# Mutating a minibinder against 8-oxo-dGTP diphosphatase

Target, 8-oxo-dGTP diphosphatase: MKTINVVAAIIVSEDRKIFATQRGYGDYKGWWEFPGGKIEEGESKEEALKREILEELACPISVDRFFDSIDYDYPKFHLHMDCFLCSLEGKEPSLVEHMSAKWLSVSELDDVKWLEADLSIIEKLKREH

Starting binder: QRIDIERVLRDARGLSAEEKYEVYRRLKRARAAGRISDDDFFRFMERNKREVRRAIRERFEAQ

Backbone model:
């Protein structure tokens, strides 16, 4: 079974809100996730994450530190996702292909329907406030 | 005036990445103005996102 390595950004604002995005199309259209994507050949994790966020949100970010990893089995592949805490570098996100987005406080994390793969990250965020 | 999404999708198949980016810009403005539905906008994105995303990255990195 093929493993796909993905990076995801937990973008945290100065007032400690977390940026969540809603998929605009595909099998999980309407479900919420942290933005990110597949690591391409020759990229470091930081390079992949900055590229994905620029492509998806049209803004630069700082990758501040590793937060956690998940492993999740999809029918055709295994997902390995590394999540990093990130900050905006002066420009607000602008949605390119997501249906919607929200800045959520920790108490608001359950206000959206997260992808199942992301739930362990949500639980950890709630524990660490 | 409403956007004929079927014509846009057909015409986009032969476009370069830069041309697809310009279509994306027009559709984004049209969506904001209520001239196409969310569903129609995301039909375009689902088929063309690779080229649109590349064009976005190249524009930011050129600065």
């Amino acid at each position: 079974m093929k493993t796909i390595n993905v990076v995801a950004a937990i973008i945290v604002s100065e007032d400690r809100k977390i940026f969540a995005t809603q998929r605009g199309y595909g099998d999980y259209k309407g479900w919420w996730e942290f933005p990110g994507g597949k690591i391409e050949e020759g990229e470091s994790k930081e390079e992949a994450l900055k590229r994905e966020i620029l492509e998806e949100l049209a803004c630069p970010i700082s990758v501040d530190r590793f937060f956690d990893s998940i492993d999740y089995d999809y029918p055709k592949f295994h997902l390995h996702m590394d999540c990093f805490l990130c900050s905006l570098e002066g420009k607000e996100p602008s949605l390119v292909e997501h249906m919607s987005a929200k800045w959520l406080s920790v108490s608001e994390l359950d206000d959206v329907k997260w992808l199942e793969a992301d739930l362990s990250i949500i639980e950890k965020l709630k524990r660490e406030h | 005036q409403r956007i004929d999404i079927e014509r846009v999708l057909r015409d986009a198949r032969g476009l370069s990445a830069e041309e697809k980016y310009e279509v994306y810009r027009r559709l984004k403005r049209a969506r904001a103005a209520g001239r196409i539905s969310d569903d129609d906008f995301f039909r375009f994105m689902e088929r063309n996102k690779r080229e649109v995303r590349r064009a976005i990255r190249e524009r930011f990195e050129a600065q």

The target site combines a largely acidic helix (R51, E52, L54, E55, E56) with loops around Y25 and V96. The 63-residue binder meets it mainly through helix 3, helped by helix 2. Every structure and outcome here is computed; none has been measured.

All mutations are in the binder. Each variant is compared with the parent, the best design so far.

## D11E + K49R + E58A

K49, on helix 3, hydrogen-bonds to and rests against target Y25; binder D11 and E58 make no lasting contact. Do these mutations weaken predicted binding?

Not weaker, just about equivalent, so the parent stays. R49 keeps those interactions and adds a salt bridge to target E97, without evident net benefit.

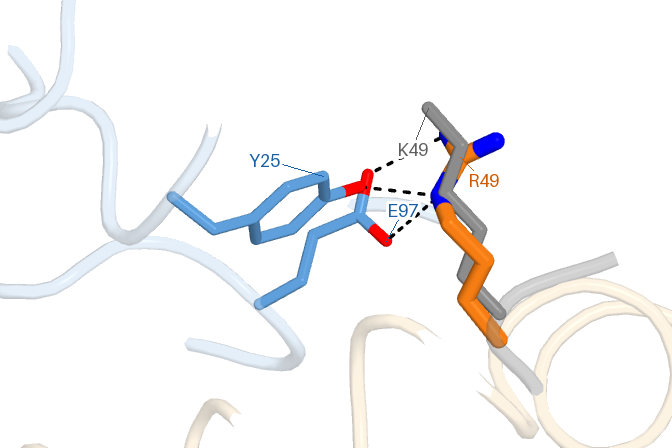
K49R beside target Y25 and E97, with the old side chain gray, the new orange and target residues blue. In every panel, a dashed line is a polar contact in that particular model; the text goes by what most predictions agree on, which may be fewer bonds.

## F60D

F60, late in helix 3, lies against target L54. Is aspartate predicted to be beneficial, detrimental or neutral?

Neutral, and it is not kept. D60 still meets target L54, as binder I56 now does too, perhaps offsetting the lost ring.

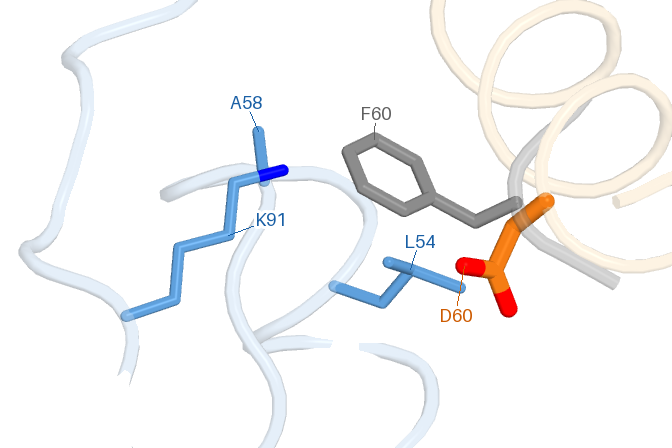
F60D with target L54, A58 and K91.

## R31A + R57K + E61I

R31, on helix 2, grazes target H98 and M99. R57 lies against target R51 and L54 and pairs with E55; binder E61 has no steady partner. Is this variant worth pursuing?

No, it is predicted to bind worse, with no reliable placement on the target. Lysine preserves charge but may lack arginine's reach, though any of the mutations could be responsible.

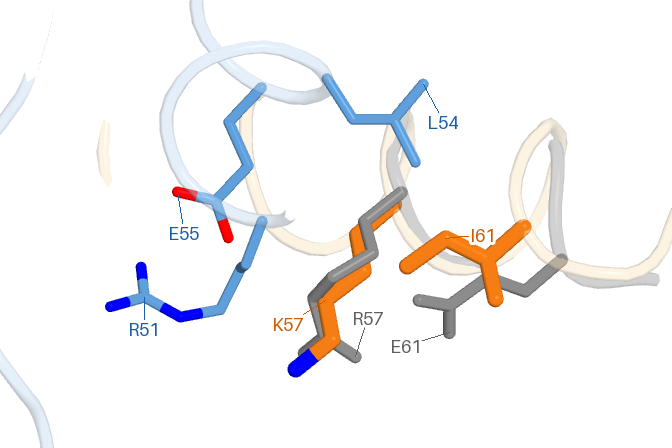
R57K and E61I with target R51, L54 and E55.

## I56Y

I56, on helix 3, contacts target V96. Would ordering I56Y give a better binder?

No, a far worse one is predicted, and its pose is uncertain. A large aromatic ring probably crowds this spot.

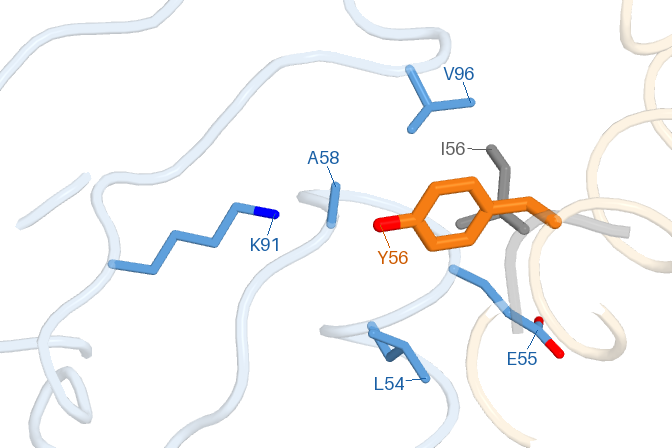
I56Y with target L54, E55, A58, K91 and V96.

## R31K + F41M

R31 brushes target H98 and M99, while F41, on binder helix 3, skims target V96. Does this pair weaken binding?

Yes, weaker binding is predicted. No dependable pose emerges, and such light original contacts do not explain the loss.

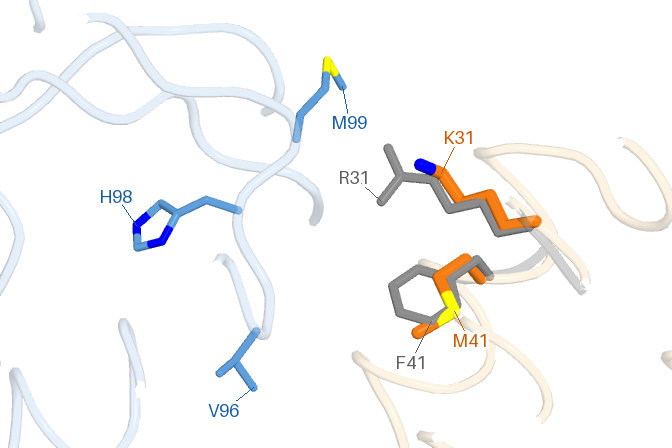
R31K and F41M with target V96, H98 and M99.

## K49R + I56A

K49 engages target Y25, and I56 meets target V96. Which describes the predicted effect: beneficial, detrimental or neutral?

Strongly detrimental, leaving the new contacts unclear. Because K49R is tolerated in the first variant, suspicion falls on alanine, which may be too small to preserve the hydrophobic packing.

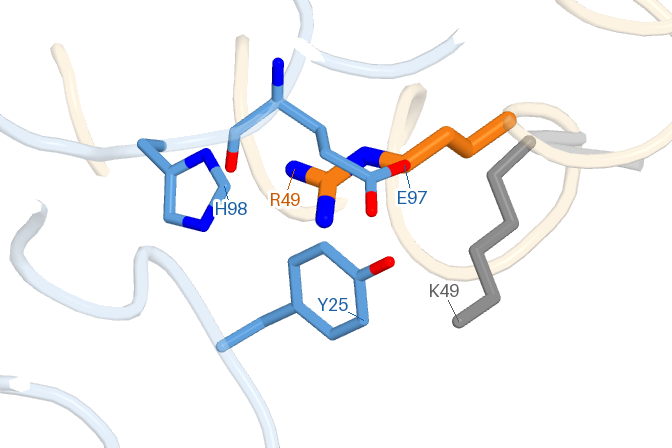
K49R overlaid on the parent's pose, with target Y25, E97 and H98.

## F42Y + R57Y

F42, on helix 3, nestles among target G24, Y25, E97, H98 and M99. Binder R57 forms a salt bridge with target E55. Are these tyrosines worth pursuing?

No, modelled binding is worse and the pose unreliable. The added hydroxyl at 42 may fit poorly, or the lost charge at 57 may matter.

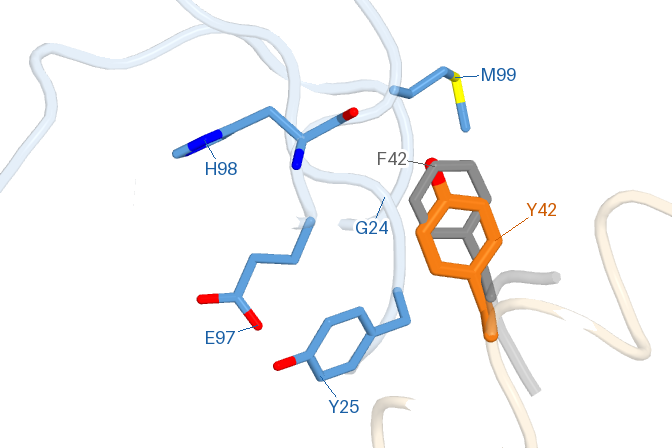
F42Y with target G24, Y25, E97, H98 and M99.

## M45Y + R53H + E61D

On helix 3, M45 touches target V96 and E97. R53 forms salt bridges with target E52, E55, E56 and E97, despite lying near target R51. Binder E61 has no steady contact. Would ordering this variant improve on the parent?

No, far worse binding is expected, with no settled pose. Short, mostly uncharged histidine probably cannot replace those salt bridges, although its effect is not isolated.

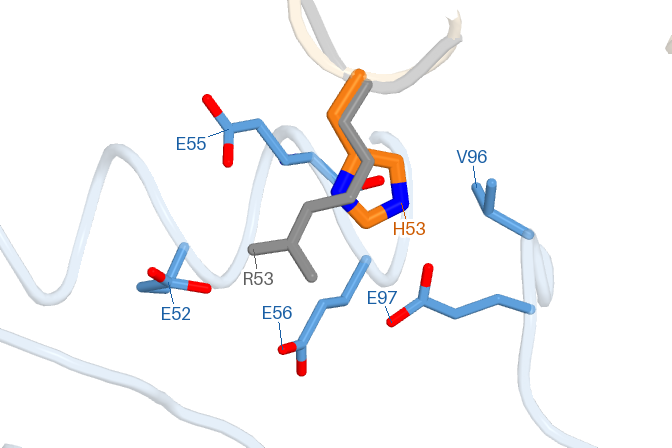
R53H overlaid on the parent's pose, with target E52, E55, E56, V96 and E97.

## K28Y + E61Q

K28, on helix 2, hydrogen-bonds to target S94; binder E61 lacks a regular partner. Is this variant a weaker binder?

Yes, the prediction is weaker, and the placement doubtful. A rigid tyrosine may miss the bond that flexible lysine makes, but E61Q cannot be excluded.

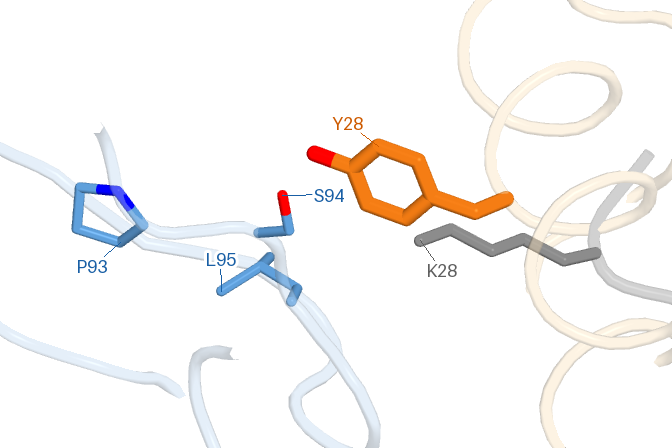
K28Y with target P93, S94 and L95.

## R31Q + F42W + R53F

R31 lightly touches target H98 and M99, F42 sits between the target loops, and R53 pairs with the target glutamates. Is the combination beneficial, detrimental or neutral?

Detrimental in the prediction, which yields no trustworthy contacts. Lost charge at 53 and extra bulk at 42 are both plausible causes.

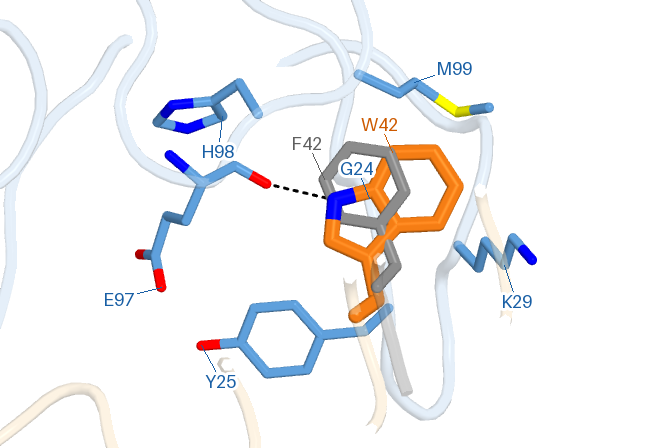
F42W with target G24, Y25, K29, E97, H98 and M99.

## I56V + F60M

I56 rests on target V96, and F60 on target L54. Is this pair worth pursuing?

Yes, it is predicted to bind better and becomes the parent. Both contacts survive, both new residues reach target A58, and M60 also meets target K91. Binder R53 and R57 gain packing against target E56 and E55, respectively. A smaller branched residue and a flexible one may together seat the helix more closely.

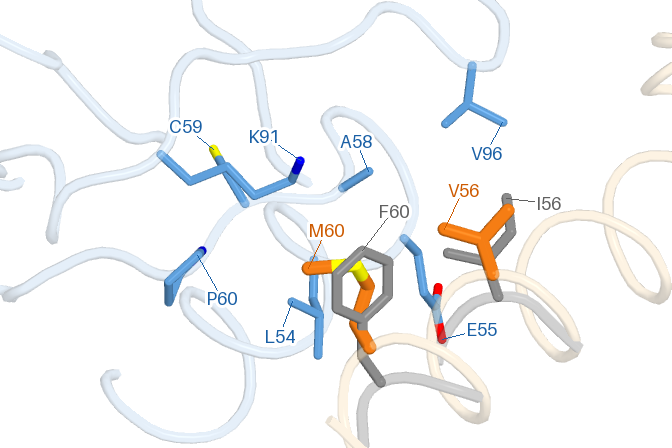
I56V and F60M with target residues including L54, A58, K91 and V96.

## M45I

M45 lies against target V96 and E97. Would ordering M45I give a better binder than the new parent?

Yes, a better one is predicted, and it is carried forward. I45 trades target V96 for Y25 while keeping E97; binder R53 loses its packing against target E56 but retains the salt bridge. Compact, branched isoleucine may fit better beside the tyrosine ring.

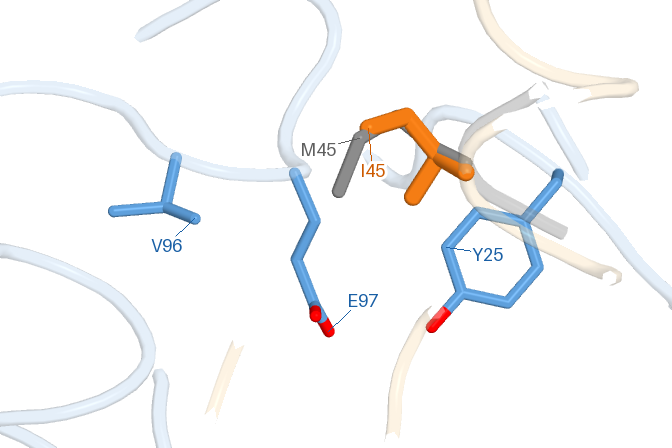
M45I with target Y25, V96 and E97.

## R53V

R53 now pairs with target E52, E56 and E97 and leans on E55. Does valine weaken binding?

Yes, predicted binding is far weaker, with no credible pose. This lone mutation shows that R53 matters, probably because its long, positive side chain reaches into the acidic cluster.

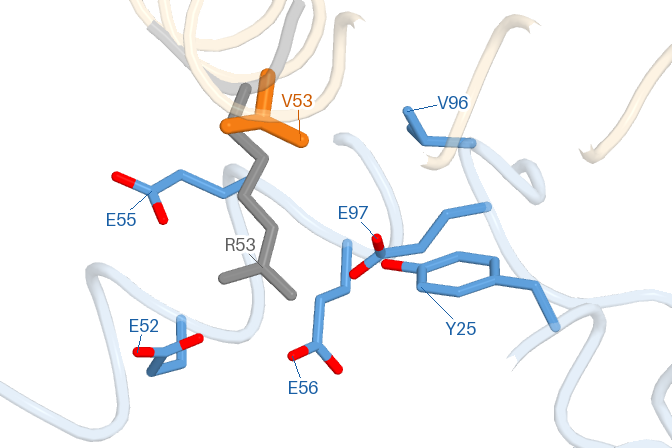
R53V with target Y25, E52, E55, E56, V96 and E97.

## A12F + K49R

A12, on helix 1, has no lasting target contact; K49 rests against target Y25. Is this pair beneficial, detrimental or neutral?

Highly detrimental to predicted binding, and the pose is unresolved. The contacts offer no explanation, though phenylalanine might disturb the binder's own fold.

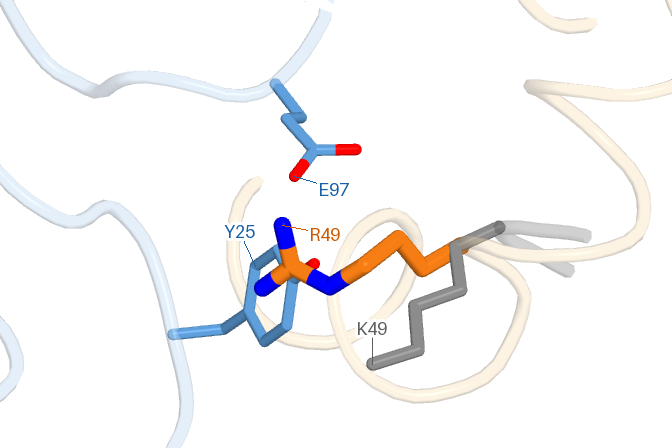
K49R overlaid on the parent's pose, with target Y25 and E97.

## F42W

F42 remains surrounded by target G24, Y25, E97, H98 and M99. Is tryptophan worth pursuing on its own?

No, it is modelled to bind far worse and cannot be placed reliably. The pocket appears sized for phenylalanine, consistent with the earlier variants carrying larger rings.

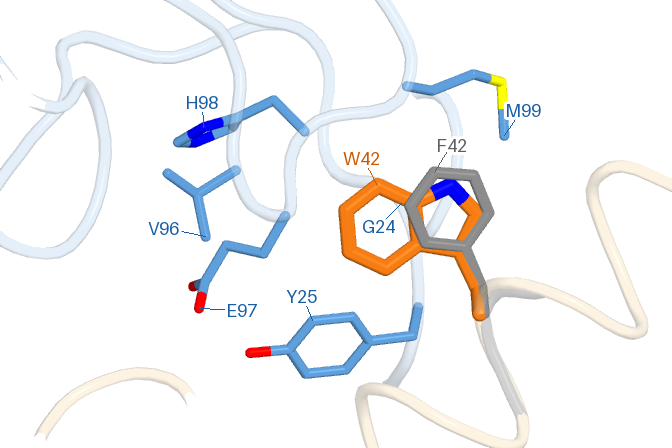
F42W overlaid on the parent's pose, with target G24, Y25 and V96 through M99.

## K49R + E61L

K49 contacts target Y25, and E61 now grazes target L54. Would ordering this pair give a better binder?

No, a far worse one is predicted, with uncertain contacts. Arginine may suit this parent less than the starting design, perhaps because binder I45 now also touches target Y25, but neither mutation is tested alone.

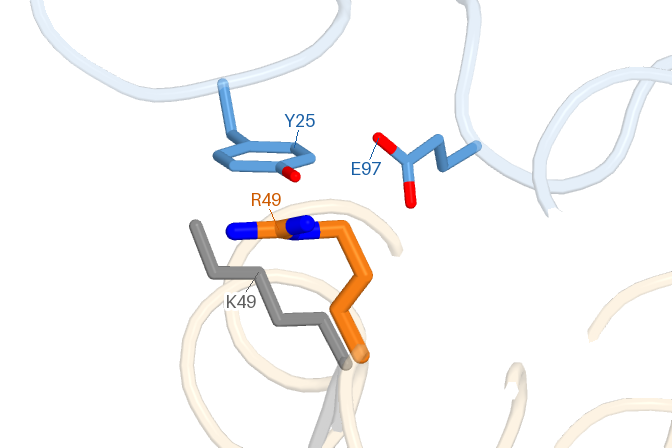
K49R laid onto the parent's pose, beside target Y25 and E97.

## Y24H + A33S + E61L

On helix 2, Y24 rests on target V96 and A33 makes no steady contact. E61 brushes target L54. Do these mutations weaken predicted binding?

Not weaker; stronger, in fact, and this variant becomes the parent. H24 keeps the packing and adds a hydrogen bond to the backbone of target V96. L61 settles against target L54, while S33 gains no partner. Either new interaction could help. The presence of E61L here also points toward K49R as the preceding variant's problem.

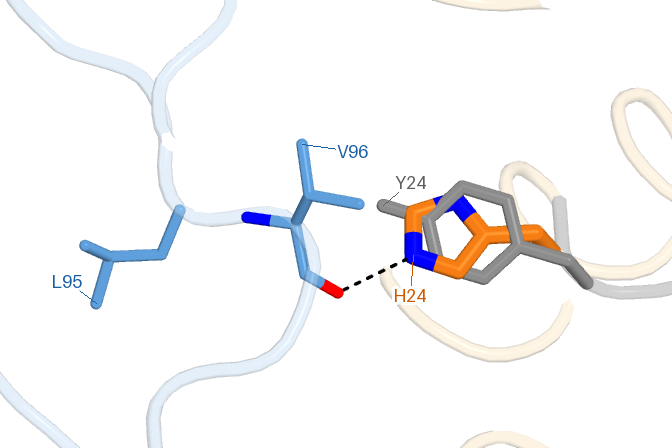
Y24H with target L95 and V96.

## R31Y + V52E + R53L

R31 now hydrogen-bonds to the backbone of target M99. V52, on binder helix 3, skims target V96, and R53 holds the target glutamates. Is this set beneficial, detrimental or neutral?

Severely detrimental in the prediction, with no convincing pose. Removing arginine and adding a negative charge near an acidic patch probably both hurt, as might losing the backbone bond.

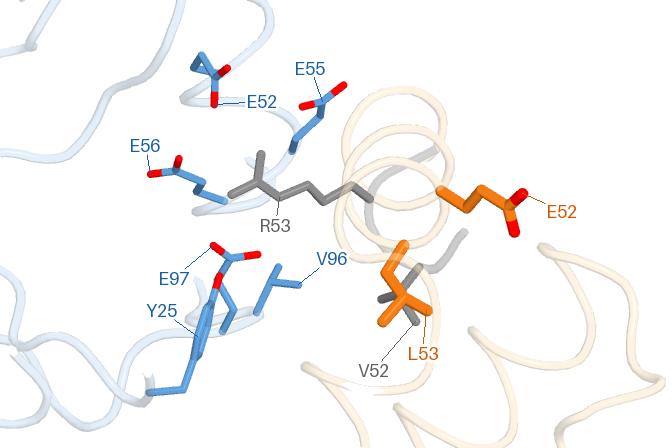
R53L and V52E overlaid on the parent's pose, with target Y25, E52, E55, E56, V96 and E97.

## The resulting design

The best design carries Y24H + A33S + M45I + I56V + F60M + E61L. It is predicted to bind far better than the start, with a confidently modelled interface.

Final binder: QRIDIERVLRDARGLSAEEKYEVHRRLKRARASGRISDDDFFRFIERNKREVRRAVRERMLAQ

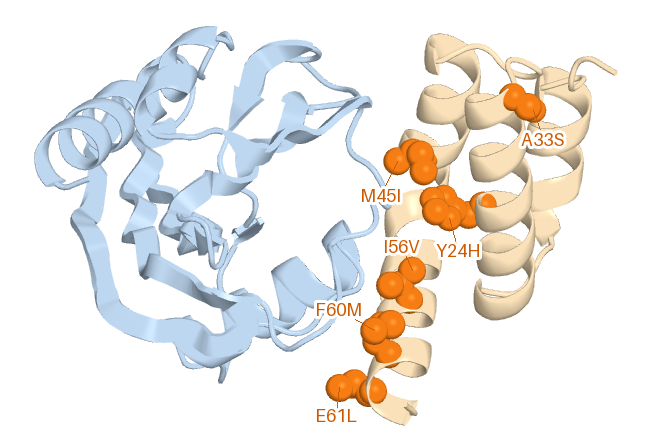
The final complex, with the target pale blue, the binder pale orange and mutated side chains as orange spheres.

## What this target wants

The predictions favor phenylalanine at binder position 42, between the target loops, and arginine at 53, facing the glutamates. Around them, they prefer moderately sized hydrophobic residues: I45 against target Y25, V56 against target A58 and V96, and M60 and L61 against target L54. Of these gains, only that of I45 is isolated.

The favored design also has polar contacts. Binder H24, K28 and R31 hydrogen-bond along the target stretch from S94 to M99, K49 bonds to target Y25, and binder D39 and R57 pair with target K29 and E55, respectively.

The predictions most clearly discourage tryptophan at 42, tyrosine at 56 and loss of arginine at 53. Combined mutations also cast doubt on alanine at 56 and on replacing K28, R31, K49 or R57, even where the replacement keeps the charge.